# Nanobody design against a Brevundimonas DUF86 protein

The target was a DUF86 domain-containing protein from Brevundimonas sp., possibly a single domain of it. The site lay across two helices and an adjoining loop.

Target sequence: MPFDRGDLDYFDSMIEAAERIFRYIGPMSEAEFINRMIVFDAVCLNLIRIGEAARFLSEAAKAALPETHWPDVVTLRNRIAHGYASLDARIIWLTATKDVPELATRISALMERPD

Starting nanobody (VHH): QVQLQESGGGLVMTGGSLRLSCAVSGRISRLKNMAWFRQAPGKEREFVSGMMLLFDITYSADSVKDRFTISRDKTKNTVYLQMNSLKPEDTAVYYCAAIRSSDIATMPDPDAIDYWGQGTQVTVSS

The two are predicted to dock like this:
Amino acid sequence: MPFDRGDLDYFDSMIEAAERIFRYIGPMSEAEFINRMIVFDAVCLNLIRIGEAARFLSEAAKAALPETHWPDVVTLRNRIAHGYASLDARIIWLTATKDVPELATRISALMERPD
Amino acid sequence: QVQLQESGGGLVMTGGSLRLSCAVSGRISRLKNMAWFRQAPGKEREFVSGMMLLFDITYSADSVKDRFTISRDKTKNTVYLQMNSLKPEDTAVYYCAAIRSSDIATMPDPDAIDYWGQGTQVTVSS
Repeated sequence: MPFDRGDLDYFDSMIEAAERIFRYIGPMSEAEFINRMIVFDAVCLNLIRIGEAARFLSEAAKAALPETHWPDVVTLRNRIAHGYASLDARIIWLTATKDVPELATRISALMERPD
Repeated sequence: QVQLQESGGGLVMTGGSLRLSCAVSGRISRLKNMAWFRQAPGKEREFVSGMMLLFDITYSADSVKDRFTISRDKTKNTVYLQMNSLKPEDTAVYYCAAIRSSDIATMPDPDAIDYWGQGTQVTVSS
């Protein structure tokens, strides 16, 4: 195990938040997502959770997933919190439906490696 | 290459049930999402139900949400569609679909599907 229990807890938090995002979106279209304010807010909250957990990951934990562009993940919380009123809903949609599933896949694969 | 083979279609009365199966073979470890589509005569192929394989999270079109359930058996590499309370408008050829991308927005888009099965006919009579 190249990283400590704190990193595993942060990875678990990221996976939990990702799973919530996937359940909230369901099969809706981008247009439906933009018009469903409660879903939009819930997705943004869970993206903030992912960014917060990523901020506390060790460099060793980040190095274990070198294909992930960690600066984008780490700053996610601040980008949403600072610009909430002017958020581009298309960017949030793409983040939730494309980037988060890719990240969750990589984290899940890492956490299933035998030691 | 991935191969998808549907079975379980047939004729059923209104209000009845059917369970479709999709046997998945080949290089299945690269698949991220699975879906069922259907195509009625003279209509476009439309999304019915899908599954994100990582978490077994399922999605269904509004028209079937309370009646159809997608599931799978990992040990048999088989995906199922349980269809309950069938109606004449459910009559269609049903297709199994597989997706390599983890992008969950690709699931309901027929143009984003990587692999299609041959289809199985479901006919719901009065």

Residues are numbered sequentially along each chain, without an antibody numbering scheme. Every structure and every effect on binding described here was computed, and none was measured.

At the start, binder Met52, Phe55, Ile57 and Tyr59 in CDR2 surrounded target Phe22, while CDR3 residues 102 to 105 lay along target Thr97, Lys98 and Pro101. Each variant was made from the baseline, the best design up to that point, and compared with it. All mutations were in the binder.

Variant 1. The binder with Tyr59Asn in CDR2 and Ser102Leu and Ala105Ile in CDR3 was predicted to be a much weaker hit than the baseline. Tyr59 had hydrogen-bonded to the backbone of target Phe22 and lain against target Gly26 and Pro27, while Ser102 and Ala105 had met target Pro101 and Thr97, respectively. The variant could not be placed reliably. Losing the ring or crowding the two small positions could each have been responsible. The baseline was kept.

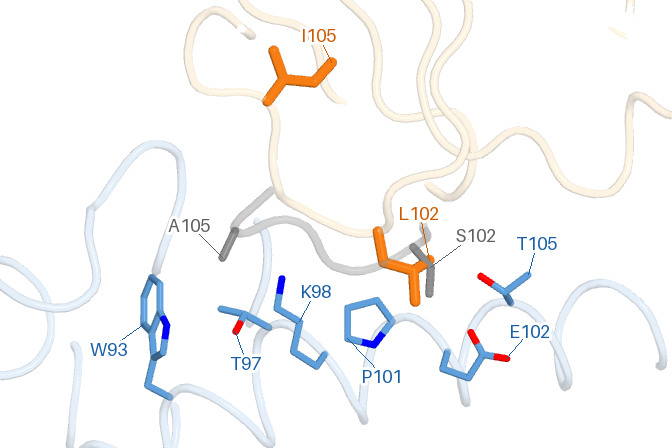
Ser102Leu and Ala105Ile near target Thr97 and Pro101, with old side chains in gray, new ones in orange and target residues in blue. Dashes in these pictures mark polar contacts in a single prediction; the discussion ignores those that don't recur across predictions.

Variant 2. Ser102Thr, Asp103Glu and Ile104Pro, all in CDR3, were computed to be highly unfavorable together, and were dropped. No dependable binding mode emerged. Ile104 had packed against target Phe22 and Thr97 and shared a backbone hydrogen bond with the latter. Proline lacks an amide hydrogen and restricts the backbone, so it may have disrupted that pairing, though it was not tested alone.

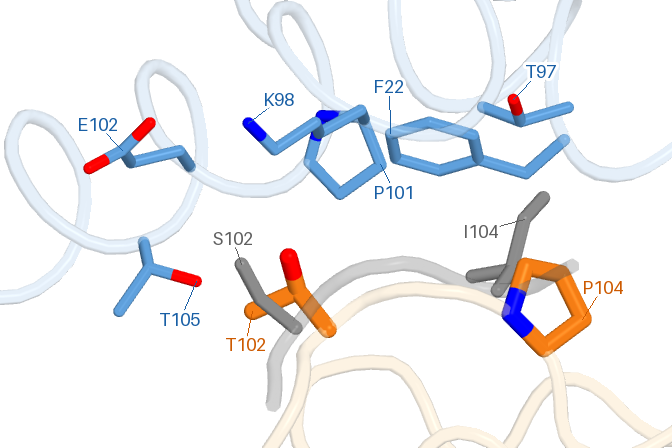
Ile104Pro and Ser102Thr, laid onto the earlier design's pose, near target Phe22, Thr97 and Pro101.

Variant 3. The expected effect on affinity of Leu54Asn and Phe55Trp in CDR2, with Ile104Leu in CDR3, was beneficial. Leu54 had packed on target Ala104 and Thr105, whereas Asn54 only grazed Thr105. Trp55 kept target Glu19, Phe22 and Ala104 but lost Ile15, and Leu104 preserved the contacts of isoleucine. Binder Ile57, Tyr59 and Pro108 picked up packing on target Glu19, Phe22 and Pro27, respectively, while binder Ala105 left target Thr97. The gain may have come from this resettling. All three mutations entered the baseline.

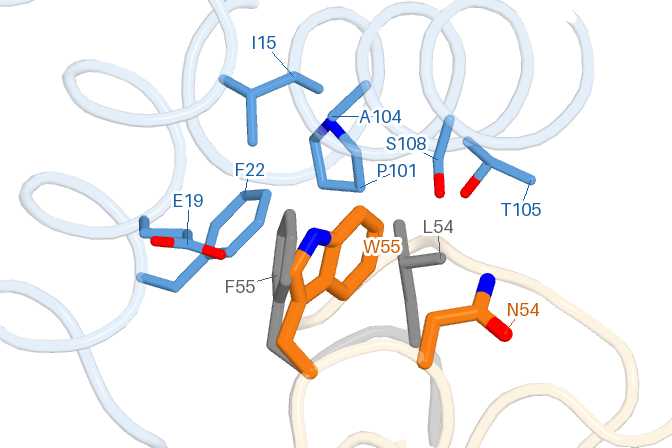
Phe55Trp and Leu54Asn near target Glu19, Phe22, Ala104 and Thr105.

Variant 4. With Trp55Phe in place, predicted binding rose. Phenylalanine met the same target residues as tryptophan, Glu19, Phe22 and Ala104, and binder Lys32 in CDR1 gained contact with target Thr105. The smaller ring perhaps fitted more easily between the helices. This became the baseline, and it suggested that the previous gain had come from Asn54, Leu104 or both.

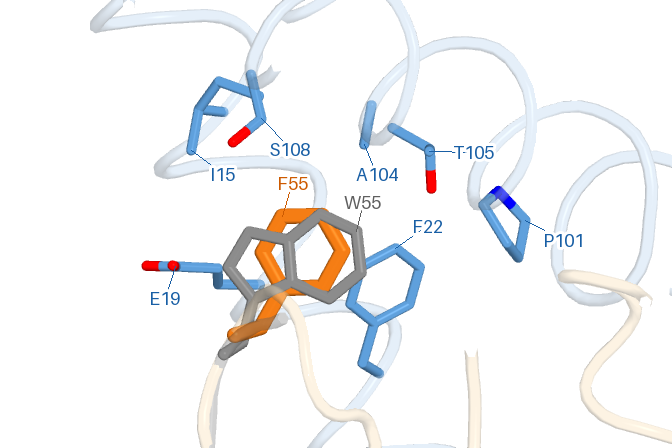
Trp55Phe beside target Glu19, Phe22 and Ala104.

Variant 5. The binder was altered by Phe55Val and Ser102Ala. Its modelled grip on the target was thereby greatly loosened, and its position became uncertain. Valine was probably too short to span target Glu19, Phe22 and Ala104 as the ring had, but alanine also removed a hydroxyl beside target Pro101, so the cause was not isolated. Neither was retained.

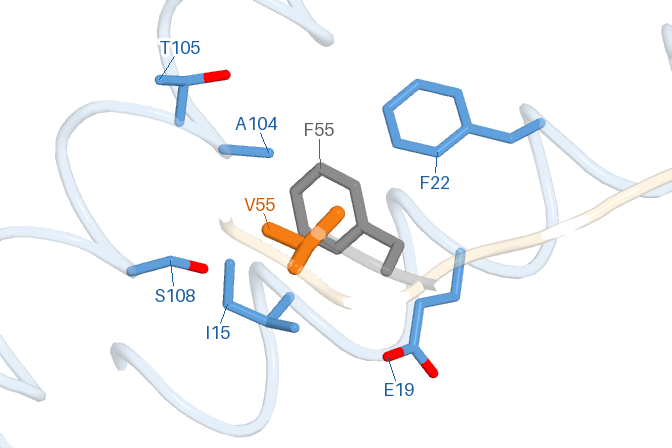
Phe55Val near target Glu19, Phe22 and Ala104.

Variant 6. According to the prediction, the Asp103Thr variant bound the target far worse than the baseline, which stayed as it was. Asp103 had rested against target Lys98, and with threonine no trustworthy complex formed. Losing a negative charge near the lysine, or adding a branch close to the CDR3 backbone, may have mattered.

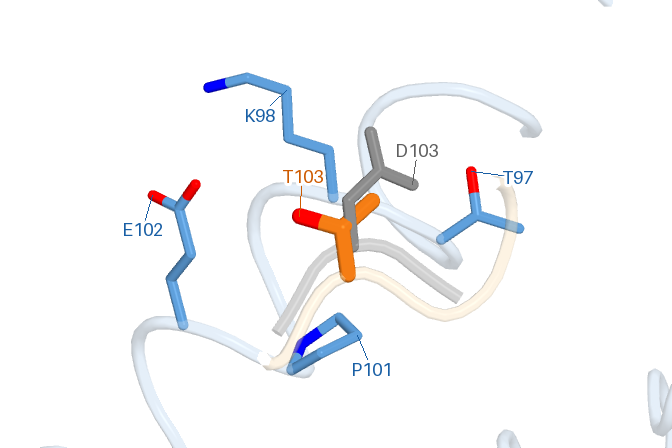
Asp103Thr near target Thr97 and Lys98.

Variant 7. The binder with Asp103His and Pro108Arg, both in CDR3, was predicted to be a much stronger hit and became the baseline. Where aspartate had met only target Lys98, His103 also packed on target Trp93 and Thr97 and hydrogen-bonded to the Thr97 backbone. Pro108 had merely brushed target Pro27; Arg108 packed on it, hydrogen-bonded to its backbone and formed a salt bridge with target Glu32. Binder Leu104, Ala105 and Met107 gained target Gly26, Trp93 and Pro27, respectively, while framework Phe47 lost Pro27. A flat polar ring and a long cation seemed to anchor CDR3 at separate points, though their shares of the gain were unknown. Evidently, position 103 did not require an acid.

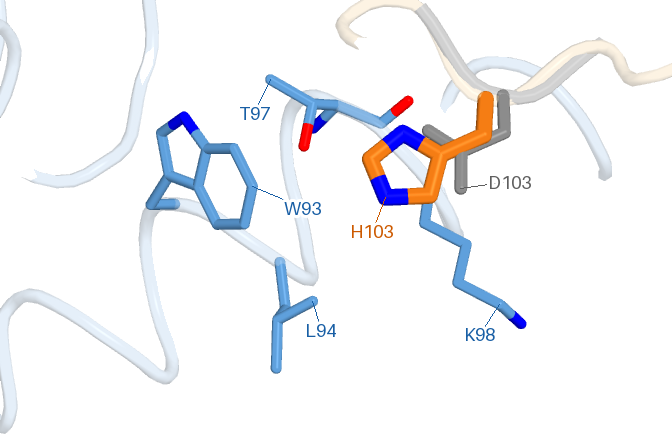
Asp103His beside target Trp93, Thr97 and Lys98.

Variant 8. Ile57Arg and His103Gln together were computed to be highly unfavorable, and were discarded. The model found no convincing placement. Ile57 had packed on target Glu19, Phe22 and Arg23, where an arginine risked repulsion from Arg23. Glutamine could still form hydrogen bonds but offered no ring to target Trp93. Either change could have explained the loss.

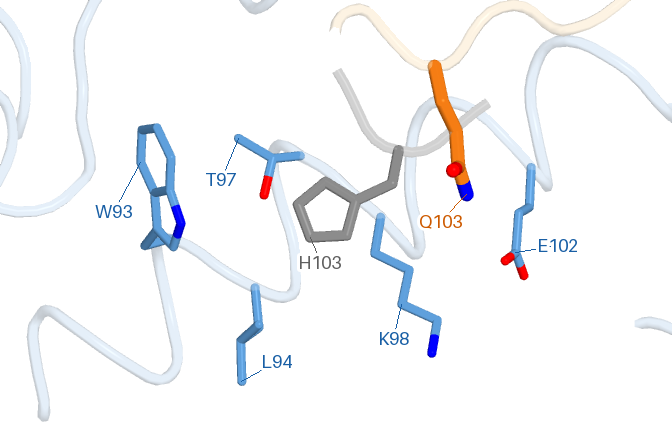
His103Gln near target Trp93, Thr97 and Lys98.

Variant 9. The expected effect on affinity of Tyr59Leu was severely detrimental, so tyrosine stayed. Leucine touched only target Gly26, giving up the packing on target Phe22 and Pro27 and the hydrogen bond to the Phe22 backbone. CDR3 contacts shifted too: His103 gained a hydrogen bond to target Glu102 and Leu104 reached target Ile25, but the Gly26, Trp93 and Pro27 contacts added in variant 7 by binder residues 104, 105 and 107 disappeared. Hydrophobicity alone apparently could not replace tyrosine's ring and hydroxyl.

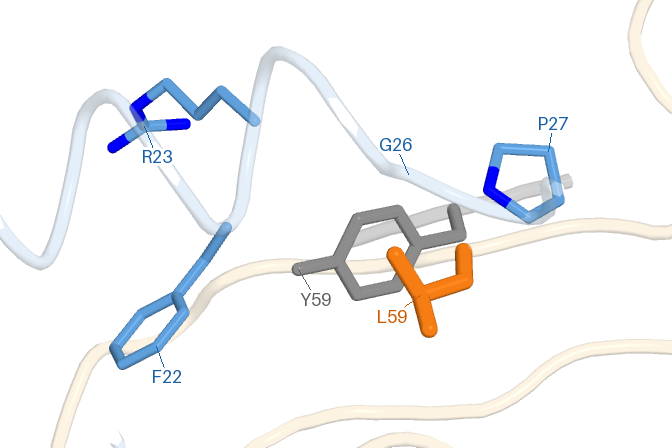
Tyr59Leu beside target Phe22, Gly26 and Pro27.

Variant 10. With Tyr59Arg in place, predicted binding fell sharply, and the baseline stood. No reliable arrangement was obtained. Arginine had both length and hydrogen-bond donors, so the result suggested that the shallow surface at target Gly26 and Pro27 suited a rigid, uncharged ring.

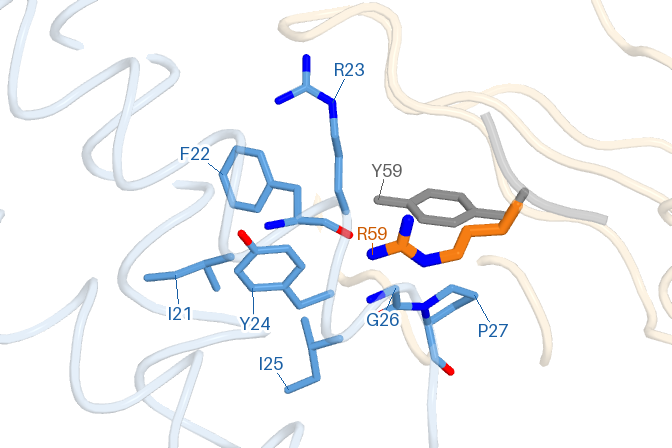
Tyr59Arg, laid onto the earlier design's pose, near target Phe22, Gly26 and Pro27.

Variant 11. The binder was altered by His103Asp and Leu104Ile, both returns to starting residues. Its modelled grip was thereby much loosened, and neither was adopted. Asp103 kept only target Lys98. Ile104 held its backbone bond to target Thr97 but exchanged target Gly26 for Pro101. Although Arg108 was still present, its salt bridge to target Glu32 was lost, hinting that residues 103 and 104 helped position the rest of CDR3.

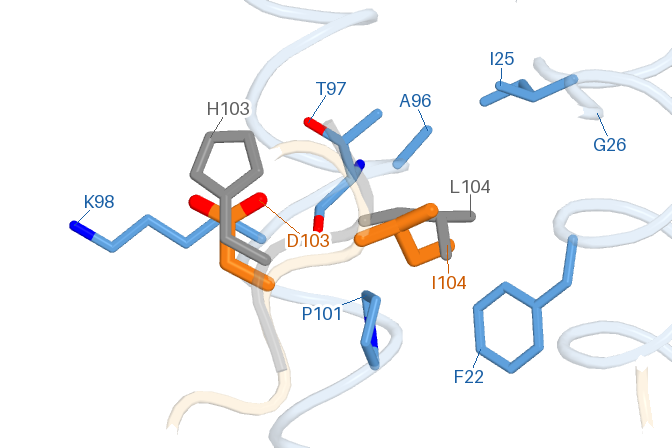
Leu104Ile and His103Asp near target Phe22, Thr97, Lys98 and Pro101.

Variant 12. According to the prediction, the variant with Asn54Leu, His103Glu and Leu104Ile bound far worse than the baseline, and it was set aside. Leu54 packed on target Ala104, which binder Phe55 gave up for target Ile15. Glu103, like aspartate, met only target Lys98, and Ile104 again traded target Gly26 for Pro101. Binder Ser102 gained a hydrogen bond to the backbone of target Glu102, but Tyr59 lost its bond to target Phe22. The new contacts seemingly did not offset the old ones.

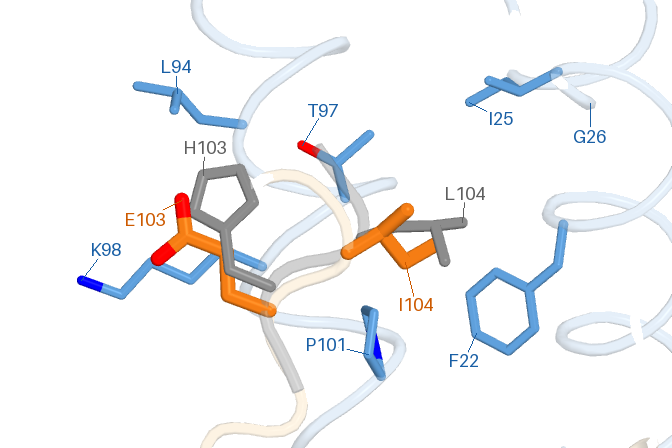
Leu104Ile and His103Glu near target Phe22, Thr97, Lys98 and Pro101.

Variant 13. The binder with Leu104Tyr was predicted to be a much weaker hit, so leucine remained. Tyrosine reached target Ile25 and Pro101 and hydrogen-bonded to the backbone of target Ala96, but lost target Gly26 and the backbone pairing with target Thr97. Binder Tyr59 stopped packing on target Phe22, and the Arg108 salt bridge broke. The larger side chain probably gained its reach by displacing its neighbors.

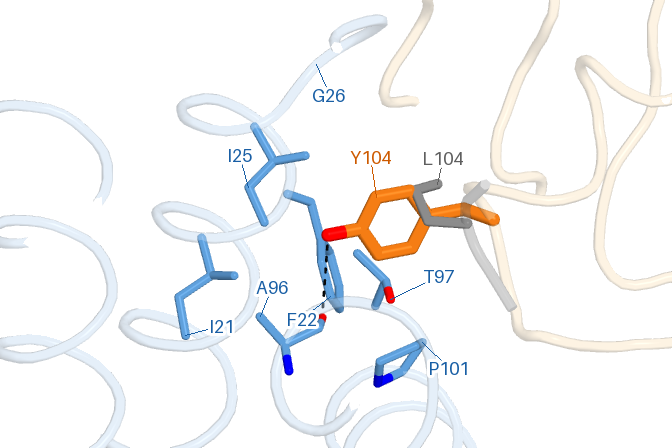
Leu104Tyr among target Phe22, Ile25, Ala96, Thr97 and Pro101.

Variant 14. Arg108Phe was computed to be highly unfavorable and was not kept. Phenylalanine packed on target Gly26 and Pro27, but could form neither the hydrogen bond to the Pro27 backbone nor the salt bridge to target Glu32. Binder Leu104 and Met107 also lost contact with that loop. As a single mutation, this supported a role for arginine's polar interactions beyond simple bulk.

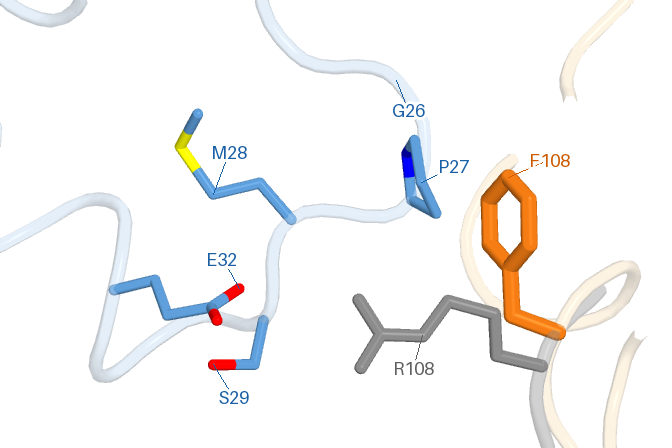
Arg108Phe beside target Gly26, Pro27 and Glu32.

Variant 15. The expected effect on affinity of Tyr59Thr with Ser102Asn was severely detrimental, leaving the baseline unchanged. The binding mode was unresolved. Threonine probably held its hydroxyl too close in to reach the backbone of target Phe22. Since other replacements of Tyr59 had been costly alone, little could be inferred about asparagine beside target Pro101.

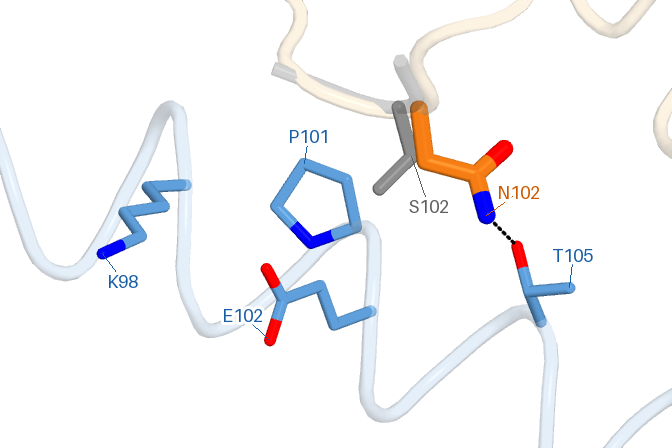
Ser102Asn near target Lys98, Pro101 and Glu102.

Variant 16. With Ser102Asp, Leu104Arg and Ala105Ser in place, predicted binding fell steeply, and none was carried forward. No credible complex resulted. The mutations put an acid near target Glu102, a charge where leucine had packed on target Phe22, and a hydroxyl where alanine had met target Trp93. Any of these could have contributed.

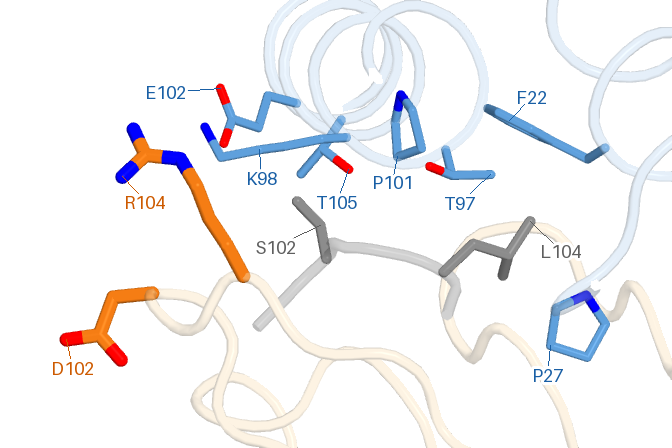
Leu104Arg and Ser102Asp, laid onto the earlier design's pose, near target Phe22, Thr97 and Glu102.

Variant 17. The binder was altered by Phe55Leu. Its modelled grip was thereby greatly loosened, with no well-defined placement, and phenylalanine was retained. Leucine was hydrophobic but lacked the flat face that had covered target Glu19, Phe22 and Ala104. Together with the valine and tryptophan variants, this pointed to a preference for a moderately sized aromatic ring.

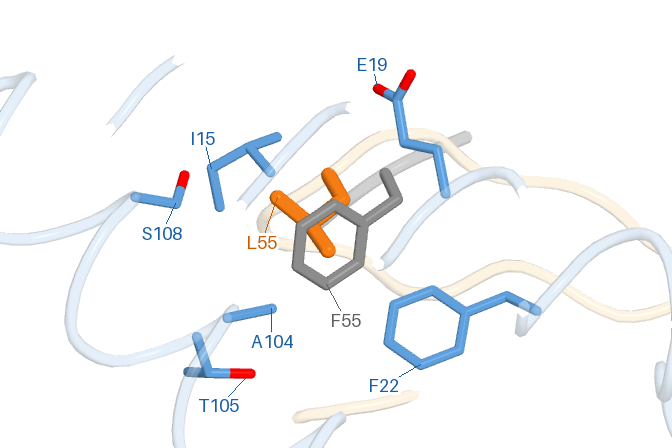
Phe55Leu near target Glu19, Phe22 and Ala104.

The best design overall was variant 7, carrying Leu54Asn, Asp103His, Ile104Leu and Pro108Arg. It was predicted to bind far better than the starting nanobody, with a confidently modelled interface.

Final sequence: QVQLQESGGGLVMTGGSLRLSCAVSGRISRLKNMAWFRQAPGKEREFVSGMMLNFDITYSADSVKDRFTISRDKTKNTVYLQMNSLKPEDTAVYYCAAIRSSHLATMRDPDAIDYWGQGTQVTVSS

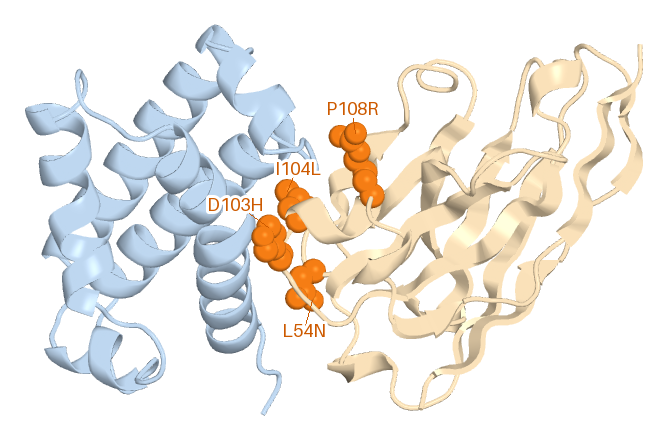
The whole final complex, with the target pale blue, the binder pale orange and side chains that differ from the start as orange spheres.

## What the predictions favored

The predictions favored enclosing target Phe22 with binder Met52, Phe55, Ile57, Tyr59 and Leu104. Position 55 did best with phenylalanine, and position 59 with tyrosine, which combined packing on the target loop with a backbone hydrogen bond. Position 104 suited leucine, with its backbone paired to target Thr97. On either side, the favored anchors were His103 against target Trp93, Thr97 and Lys98, and Arg108 reaching target Pro27 and Glu32.

The clearest changes to avoid, each tested alone, were leucine at binder position 55, leucine or arginine at 59, threonine at 103, tyrosine at 104 and phenylalanine at 108. Support for Asn54, Ile57, Ser102, His103 and Ala105 was less direct, because they were only ever changed in combination. Extra contacts were not favored when they came at the cost of the backbone hydrogen bonds or the salt bridge.